Scientist: Which surface of the target does this nanobody cover?

Colleague: The target is a glutaredoxin domain-containing protein from unclassified Candidatus Peregrinibacteria. The binder covers the helix near the end of its sequence, the neighbouring strand and a nearby arginine. Every structure and binding outcome here comes from computation rather than measurement.

Scientist: The target sequence is: MHTCLTMPTFDLYCFPHCVDCEMLKEELRRRKIPFSNHDVSSSAAELTSMKVLTEGIVHFPVLVVDKDTEHIRVAAGLEDAKWLL

The starting nanobody is: QVQLVESGGGLVQAGGSLRLSCAASGRSSSDYAMGWFRQAPGKERESVAAINSSGEYTHYADSVKGRFTISRDNSKNTVYLQMNSLKPEDTAVYYCAAAVSGGGGNIRRYRYWGQGTQVTVSS

In silico complex, binder last:
């Protein structure tokens, strides 16, 4: 079968005590959208990965939709992220 | 790649109503935030309304609040603009657009554009 119903995937890049990050997580939970959380404060690799995806922009939260696909979408900051939900 | 086609434009008397449609093909429009923009002759293209992927978050330009309503039907891969209480100042080409890195009134977030549909509001 060359067509299937696939759900988008969501990856968040955040740090502890980020108010906007917690707001986005709450919105995702309210919508029952599963997501992977990436804590950039505890991993230089995660921060580096995020910066590659945002082409250097550091504005949290970073939301990545359909990571590792040709249809990847990346929003930096809460306002831009809300539009991808 | 997503292709967008607007329809529903035309000539209407001031005070009248029109409903614009934006049909998406190639990709589901539900993958994107969507927006309506307009451009009158000699003016810059401006944001009119925007809606996020799920349809739960919207934005409107101040000049159209209370008169225009953006909506989407993801099962039909279509976004709508209901335009009520039309004024001559609303005369423009209306464009549908899809955003890949955000949305709302920020024109720089929109990657894919339709060819536009003319709306003319006569006095």
């Amino acid at each position: 079968m060359h067509t299937c119903l696939t759900m988008p995937t969501f990856d968040l890049y955040c740090f502890p005590h980020c108010v906007d990050c917690e707001m986005l997580k709450e919105e995702l939970r309210r919508r029952k959208i599963p997501f992977s959380n990436h804590d950039v404060s505890s991993s230089a690799a995660e921060l580096t990965s995020m910066k590659v995806l945002t082409e250097g922009i550091v504005h949290f939260p970073v939301l990545v939709v359909d990571k590792d696909t040709e249809h990847i979408r990346v929003a930096a900051g809460l306002e831009d992220a809300k539009w991808l939900l | 790649q997503v292709q967008l086609v607007e329809s529903g434009g035309g000539l209407v008397q001031a005070g009248g109503s029109l409903r614009l449609s934006c049909a998406a093909s190639g990709r589901s429009s539900s993958d994107y935030a969507m927006g309506w923009f307009r451009q009158a002759p000699g003016k810059e293209r401006e944001s009119v309304a925007a809606i996020n992927s799920s349809g739960e978050y919207t934005h409107y330009a101040d000049s159209v609040k209370g008169r225009f309503t953006i909506s989407r039907d993801n099962s039909k891969n279509t976004v709508y603009l209901q335009m009520n209480s039309l004024k001559p100042e609303d005369t423009a080409v209306y464009y549908c657009a899809a955003a890949v890195s955000g949305g709302g009134g920020n024109i720089r977030r929109y990657r894919y554009w339709g060819q536009g549909t003319q709306v003319t509001v006569s006095s």

With each chain numbered sequentially, how do they meet?

Colleague: The binder's A33, A50, N52, Y57 and H59 gather around the target's W83. CDR1 lies against the target's H71 and R73, while CDR2 hydrogen-bonds to the backbone around the target's L85. Salt bridges join binder E56 to target R31 and binder R109 to target D80. Each round makes substitutions in the binder and compares the variant with the incumbent, the best design so far.

Scientist: We begin with Y57R in CDR2. The tyrosine hydrogen-bonds to the target's E79 and rests against E79, K82 and W83. Does binding increase, decrease or stay unchanged?

Colleague: It is predicted to stay about the same, so Y57 remains. Arginine still lies against K82 and W83 and forms a salt bridge with E79, but repulsion from the positive K82 may cancel that benefit.

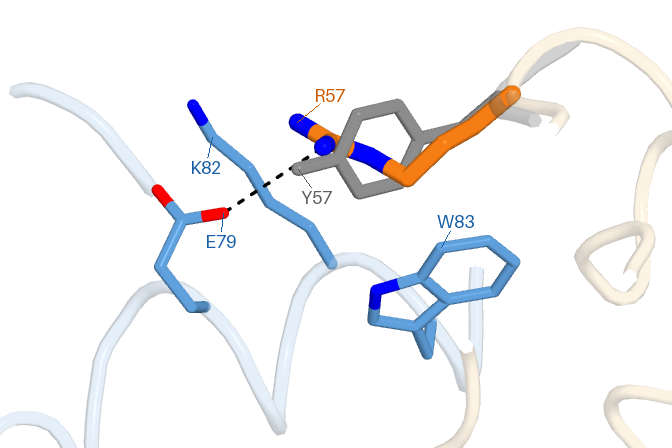
Y57R beside the target's E79, K82 and W83, with the old side chain gray, the new one orange and target residues blue. In every panel, a dashed line is a polar contact in that particular model; only those that persist from model to model count as bonds in the text.

Scientist: Next come N52W and S101V. N52 touches the target's W83 and hydrogen-bonds to the backbone of K82 and L85; S101 grazes V74, A75 and D80. Does this variant hold on more tightly?

Colleague: Seemingly not; its predicted grip loosens greatly, and no reliable pose emerges. Tryptophan may be too bulky for the asparagine's niche, though S101V could also contribute.

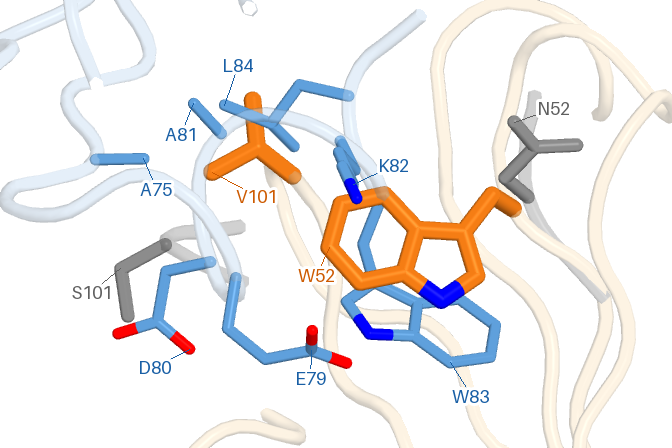
N52W and S101V laid onto the incumbent's pose, near the target's A75 and E79 through L84.

Scientist: R109L changes the CDR3 arginine that leans on the target's D80 and pairs with its charge. Keep it or drop it?

Colleague: Drop it; predicted binding suffers, and the binder's placement becomes uncertain. Leucine offers a carboxylate neither charge nor hydrogen bonds, which probably explains the loss.

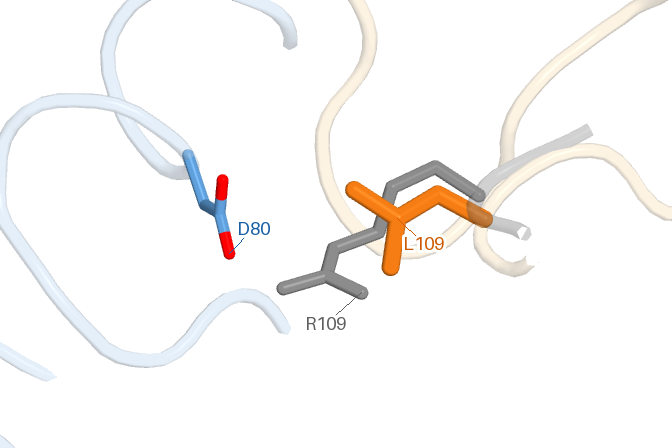
R109L with the target's D80.

Scientist: Now N52D comes with H59N. Both original residues touch the target's W83, and N52 also bonds to the nearby backbone. Which way does binding go?

Colleague: Sharply down in the prediction, with no dependable pose. Aspartate cannot donate hydrogen bonds to backbone carbonyls, and asparagine offers W83 less surface than histidine. Either could be responsible.

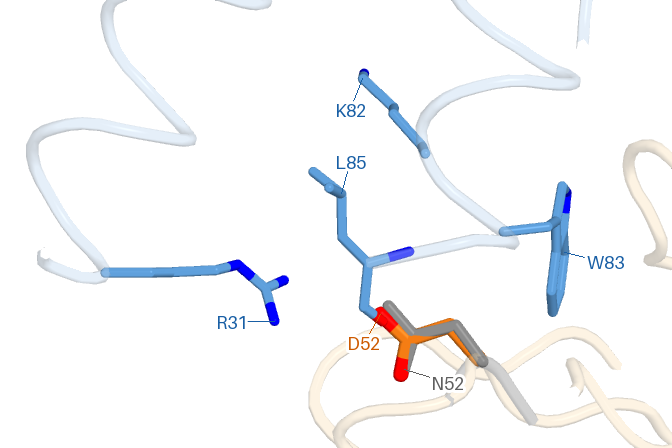
N52D laid onto the incumbent's pose, near the target's R31, K82, W83 and L85.

Scientist: Consider A50M with V100I. A50 sits against the target's W83, while V100 only brushes R73, V74 and L84. Is the hold tighter?

Colleague: Seemingly not; the modelled hold is far weaker, and the complex is uncertain. Methionine might crowd W83, but both side chains grow, so the cause stays open.

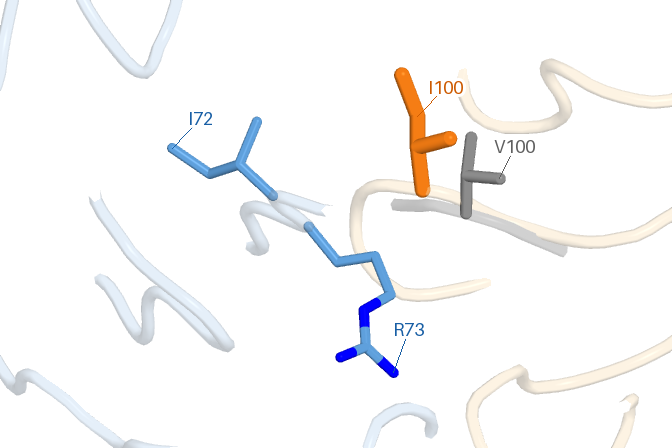
V100I with the target's I72 and R73.

Scientist: S54E and G104L arrive together. S54 hydrogen-bonds to the backbone of the target's L85, and G104 hardly reaches W83. Would you keep them?

Colleague: Drop them; predicted binding suffers badly, leaving no trustworthy pose. Glutamate removes serine's hydrogen-bond donor, while leucine may restrict a glycine-rich loop. Their effects can't be separated.

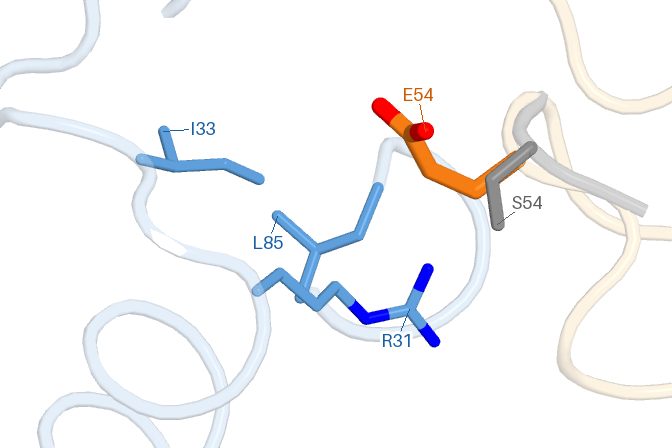
S54E laid onto the incumbent's pose, near the target's R31, I33 and L85.

Scientist: Then there is D31E with G103P. The binder's D31 lies against the target's R73, with a backbone hydrogen bond between them; G103 skims D80 and W83. How do you classify the effect?

Colleague: As a large predicted decrease, without a convincing arrangement. Proline could distort CDR3, or the longer acid could sit poorly against R73.

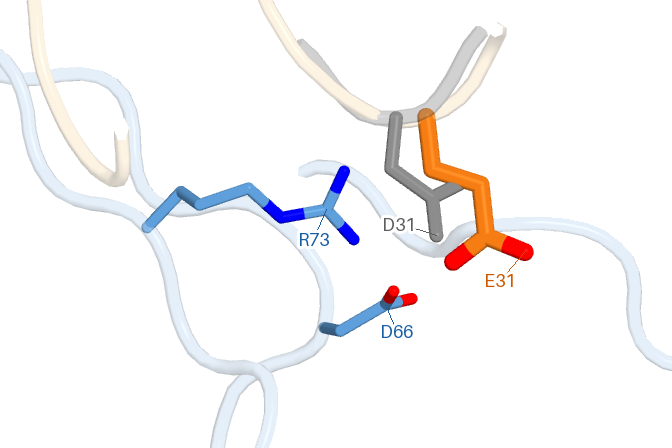
D31E with the target's D66 and R73.

Scientist: How about E56D with V100T? E56 forms the salt bridge to the target's R31, and V100 lightly touches R73, V74 and L84. Does the variant hold on more tightly?

Colleague: Seemingly yes, with a large predicted gain, and it becomes the incumbent. D56 keeps the salt bridge and T100 makes the same faint contacts, so the contacts don't explain the gain. A shorter acid may pair with less lost flexibility, and threonine may suit a partly exposed spot, but neither substitution is isolated.

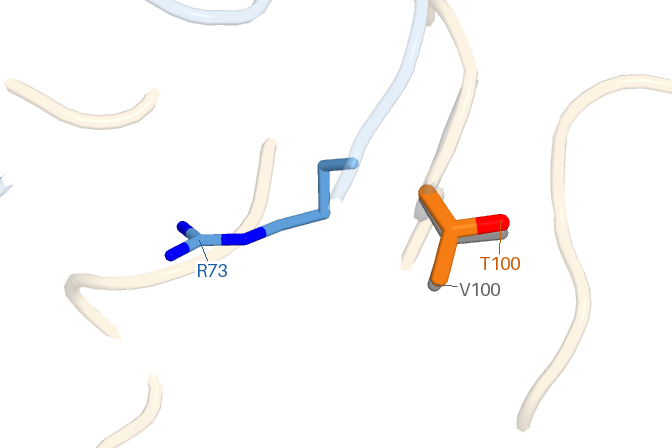
V100T with the target's R73.

Scientist: With both carried forward, take G103W. The glycine makes only glancing contact with the target's D80 and W83. Keep or drop?

Colleague: Drop it; computed binding falls steeply, and the binder finds no clear placement. The loop probably needs glycine's small size or backbone freedom here.

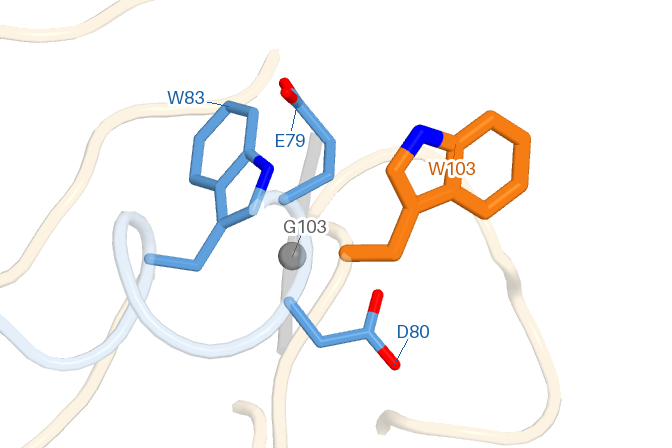
G103W with the target's E79, D80 and W83.

Scientist: Next door is G102S, at a glycine that grazes the target's D80, W83 and L84. Increased, decreased or unchanged?

Colleague: Greatly decreased, by prediction. Serine now rests against D80, while the binder's R109 stops doing so. Even a small side chain may disturb how CDR3 settles there.

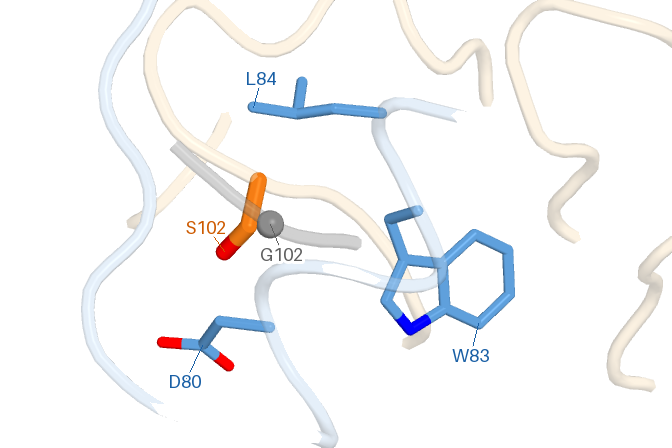
G102S with the target's D80, W83 and L84.

Scientist: Now R27E joins R109Y. R27 touches and hydrogen-bonds to the target's H71, close to the like-charged R73. R109 lies against D80 and makes its salt bridge. Is the grip tighter?

Colleague: Seemingly not; the predicted grip is much looser. E27 keeps the H71 contacts and removes the like-charge pairing, while Y109 touches D80 with a hydrogen bond replacing the salt bridge. Losing that bridge would fit the R109L result, though R27E may share responsibility.

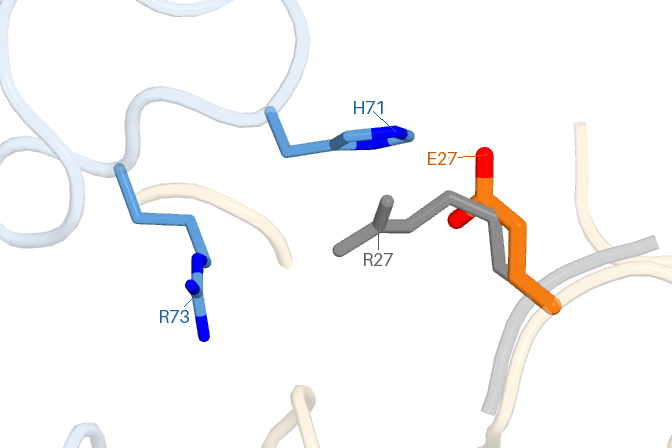
R27E with the target's H71 and R73.

Scientist: Y57W comes with G102V. Y57 bonds to the target's E79 and rests on K82 and W83; G102 just reaches D80, W83 and L84. Would you keep this variant?

Colleague: Drop it; predicted binding is far poorer, with no settled pose. Since serine alone is costly at 102, valine is a plausible cause, and we learn little about tryptophan at 57.

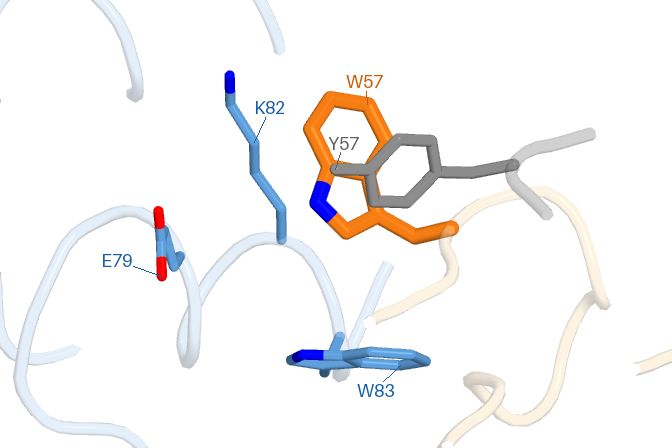
Y57W with the target's E79, K82 and W83.

Scientist: H59L replaces a CDR2 histidine lying against the target's W83. What is the effect on binding?

Colleague: Essentially unchanged in the model, so the incumbent stands. Leucine also lies against W83, suggesting that this contact needs surface more than histidine's polar atoms.

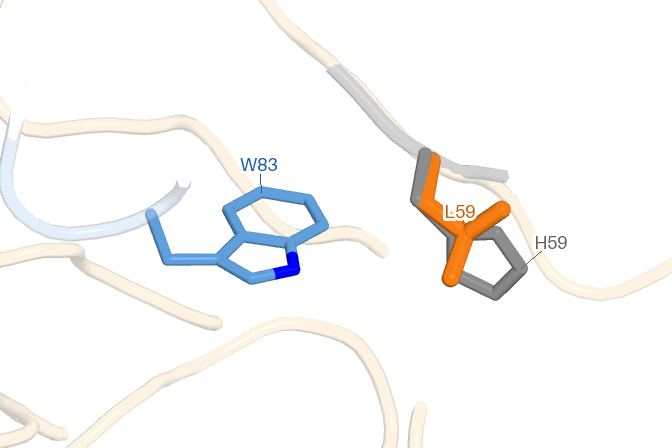
H59L with the target's W83.

Scientist: And H59F, at that same contact with W83? Does it hold more tightly?

Colleague: Seemingly not; its predicted grip stays similar, and H59 remains. Phenylalanine keeps the contact, and elsewhere the binder's R27 is no longer close to the target's R73. A larger ring apparently adds little.

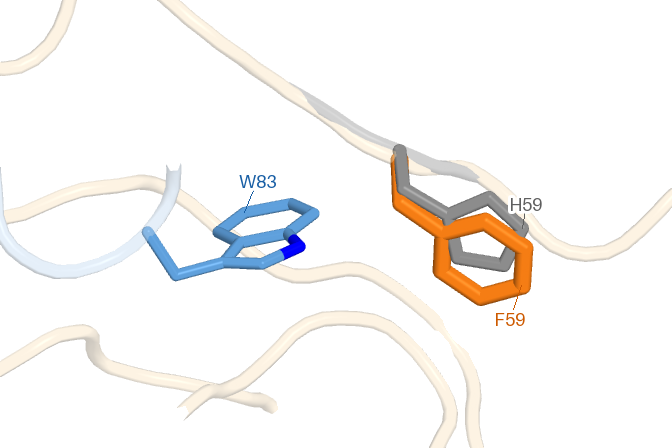
H59F with the target's W83.

Scientist: G102N returns to the glycine skimming the target's D80, W83 and L84. Keep it or drop it?

Colleague: Drop it; expected binding suffers heavily, and the pose is unreliable. Every replacement tried here accompanies a large loss, which suggests a tight space or a backbone shape that favors glycine.

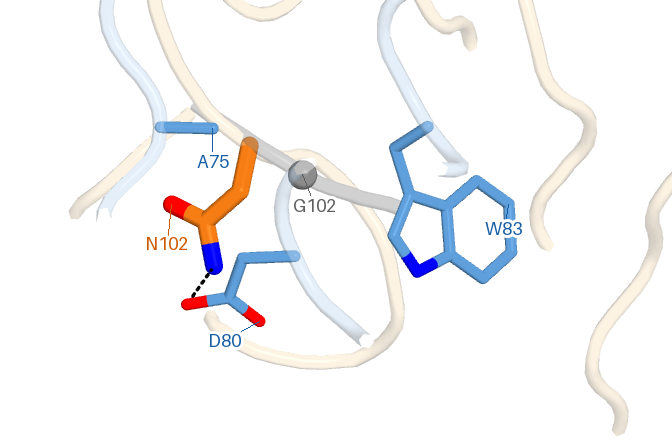
G102N with the target's A75, D80 and W83.

Scientist: Take S53V in CDR2. In the incumbent, S53 makes a backbone-to-backbone hydrogen bond with the target's W83. Does binding rise, fall or stay level?

Colleague: It rises in the prediction, making this the new incumbent. Valine preserves that bond and nestles against the target's L84 and L85, probably helping by covering nonpolar surface. Elsewhere, the binder's T100 gains a backbone hydrogen bond with target V74, while R27 loses its hydrogen bond to H71.

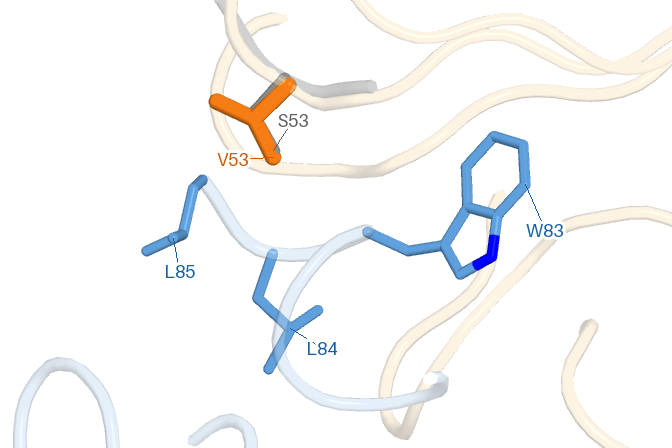
S53V with the target's W83, L84 and L85.

Scientist: With V53 in place, Y57T shortens the side chain that bonds to the target's E79 and touches K82 and W83. Is the hold tighter?

Colleague: Seemingly not; the computed hold is similar, so Y57 stays. Threonine keeps only the W83 contact. Together with Y57R, this suggests that contact with E79 and K82 is dispensable.

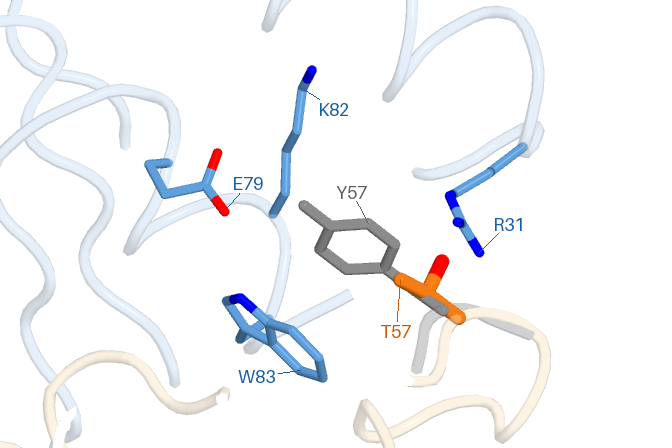
Y57T with the target's R31, E79, K82 and W83.

Scientist: T100I is paired with G103E. T100 has its backbone bond to the target's V74, and G103 brushes D80 and W83. Would you keep the pair?

Colleague: Drop it; modelled binding declines steeply. I100 loses that bond and only grazes I72, R73 and V74. E103 puts negative charge near D80, and the binder's R109 loses its salt bridge and close contact there. New hydrogen bonds from binder N52 and V53 to the backbone of target K82 and L85, respectively, don't compensate. Repulsion at D80 is plausible, but either substitution could disrupt CDR3.

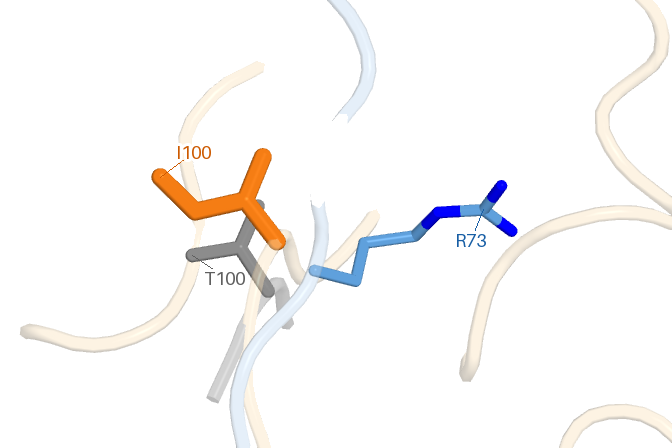
T100I with the target's R73.

Scientist: Consider N52S with V53S. N52 touches the target's W83 and bonds to the L85 backbone; V53 bonds to the W83 backbone and lies against L84 and L85. How does binding change?

Colleague: A large decrease is predicted. Both serines keep their W83 contacts, but position 52 loses its bond to L85 and position 53 its contact with the leucines. The fall is larger than the gain from S53V, suggesting that N52S also costs something.

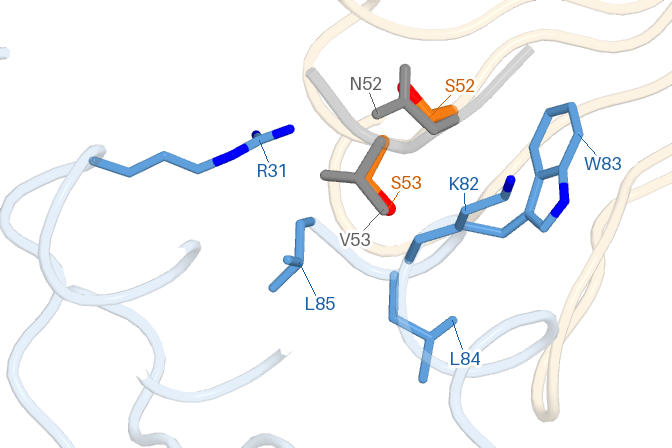
V53S and N52S with the target's R31, K82, W83, L84 and L85.

Scientist: Which design comes out best overall?

Colleague: The one carrying S53V, E56D and V100T. It is predicted to bind far better than the start, with a confidently modelled interface. Its sequence is: QVQLVESGGGLVQAGGSLRLSCAASGRSSSDYAMGWFRQAPGKERESVAAINVSGDYTHYADSVKGRFTISRDNSKNTVYLQMNSLKPEDTAVYYCAAATSGGGGNIRRYRYWGQGTQVTVSS

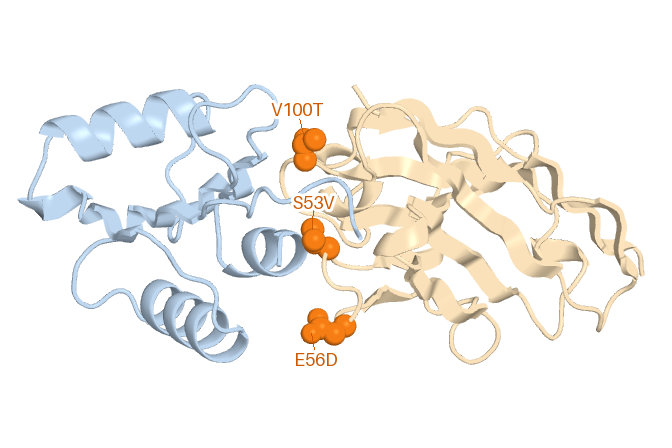
The final complex, with the target pale blue, the binder pale orange and side chains that differ from the start as orange spheres.

Scientist: So what does this target want from a binder?

Colleague: The predictions favor a snug enclosure for the target's W83, formed by the binder's A33, A50, N52, Y57 and H59. Position 57 also accepts arginine or threonine, and 59 leucine or phenylalanine, without clear gain. Binder positions 52 to 54 clasp the end of the target chain, with a small hydrophobic valine at 53 against L84 and L85. Asparagine at 52 and serine at 54 supply hydrogen bonds and look worth retaining, although their replacements appear only in pairs.

They also favor opposite charges at the edges: binder R109 against target D80, and an acid at 56 against target R31. D56 and T100 are supported as a pair, with the T100 backbone meeting target V74. CDR1 covers the target's H71 and R73 through R27, D31 and Y32.

The clearest things to avoid are side chains at G102, bulk at G103 and loss of the positive charge at 109. Crowding W83 or placing an acid beside D80 also looks risky, on less direct evidence. The CDR3 glycines hardly touch the target, yet the predictions favor leaving them alone.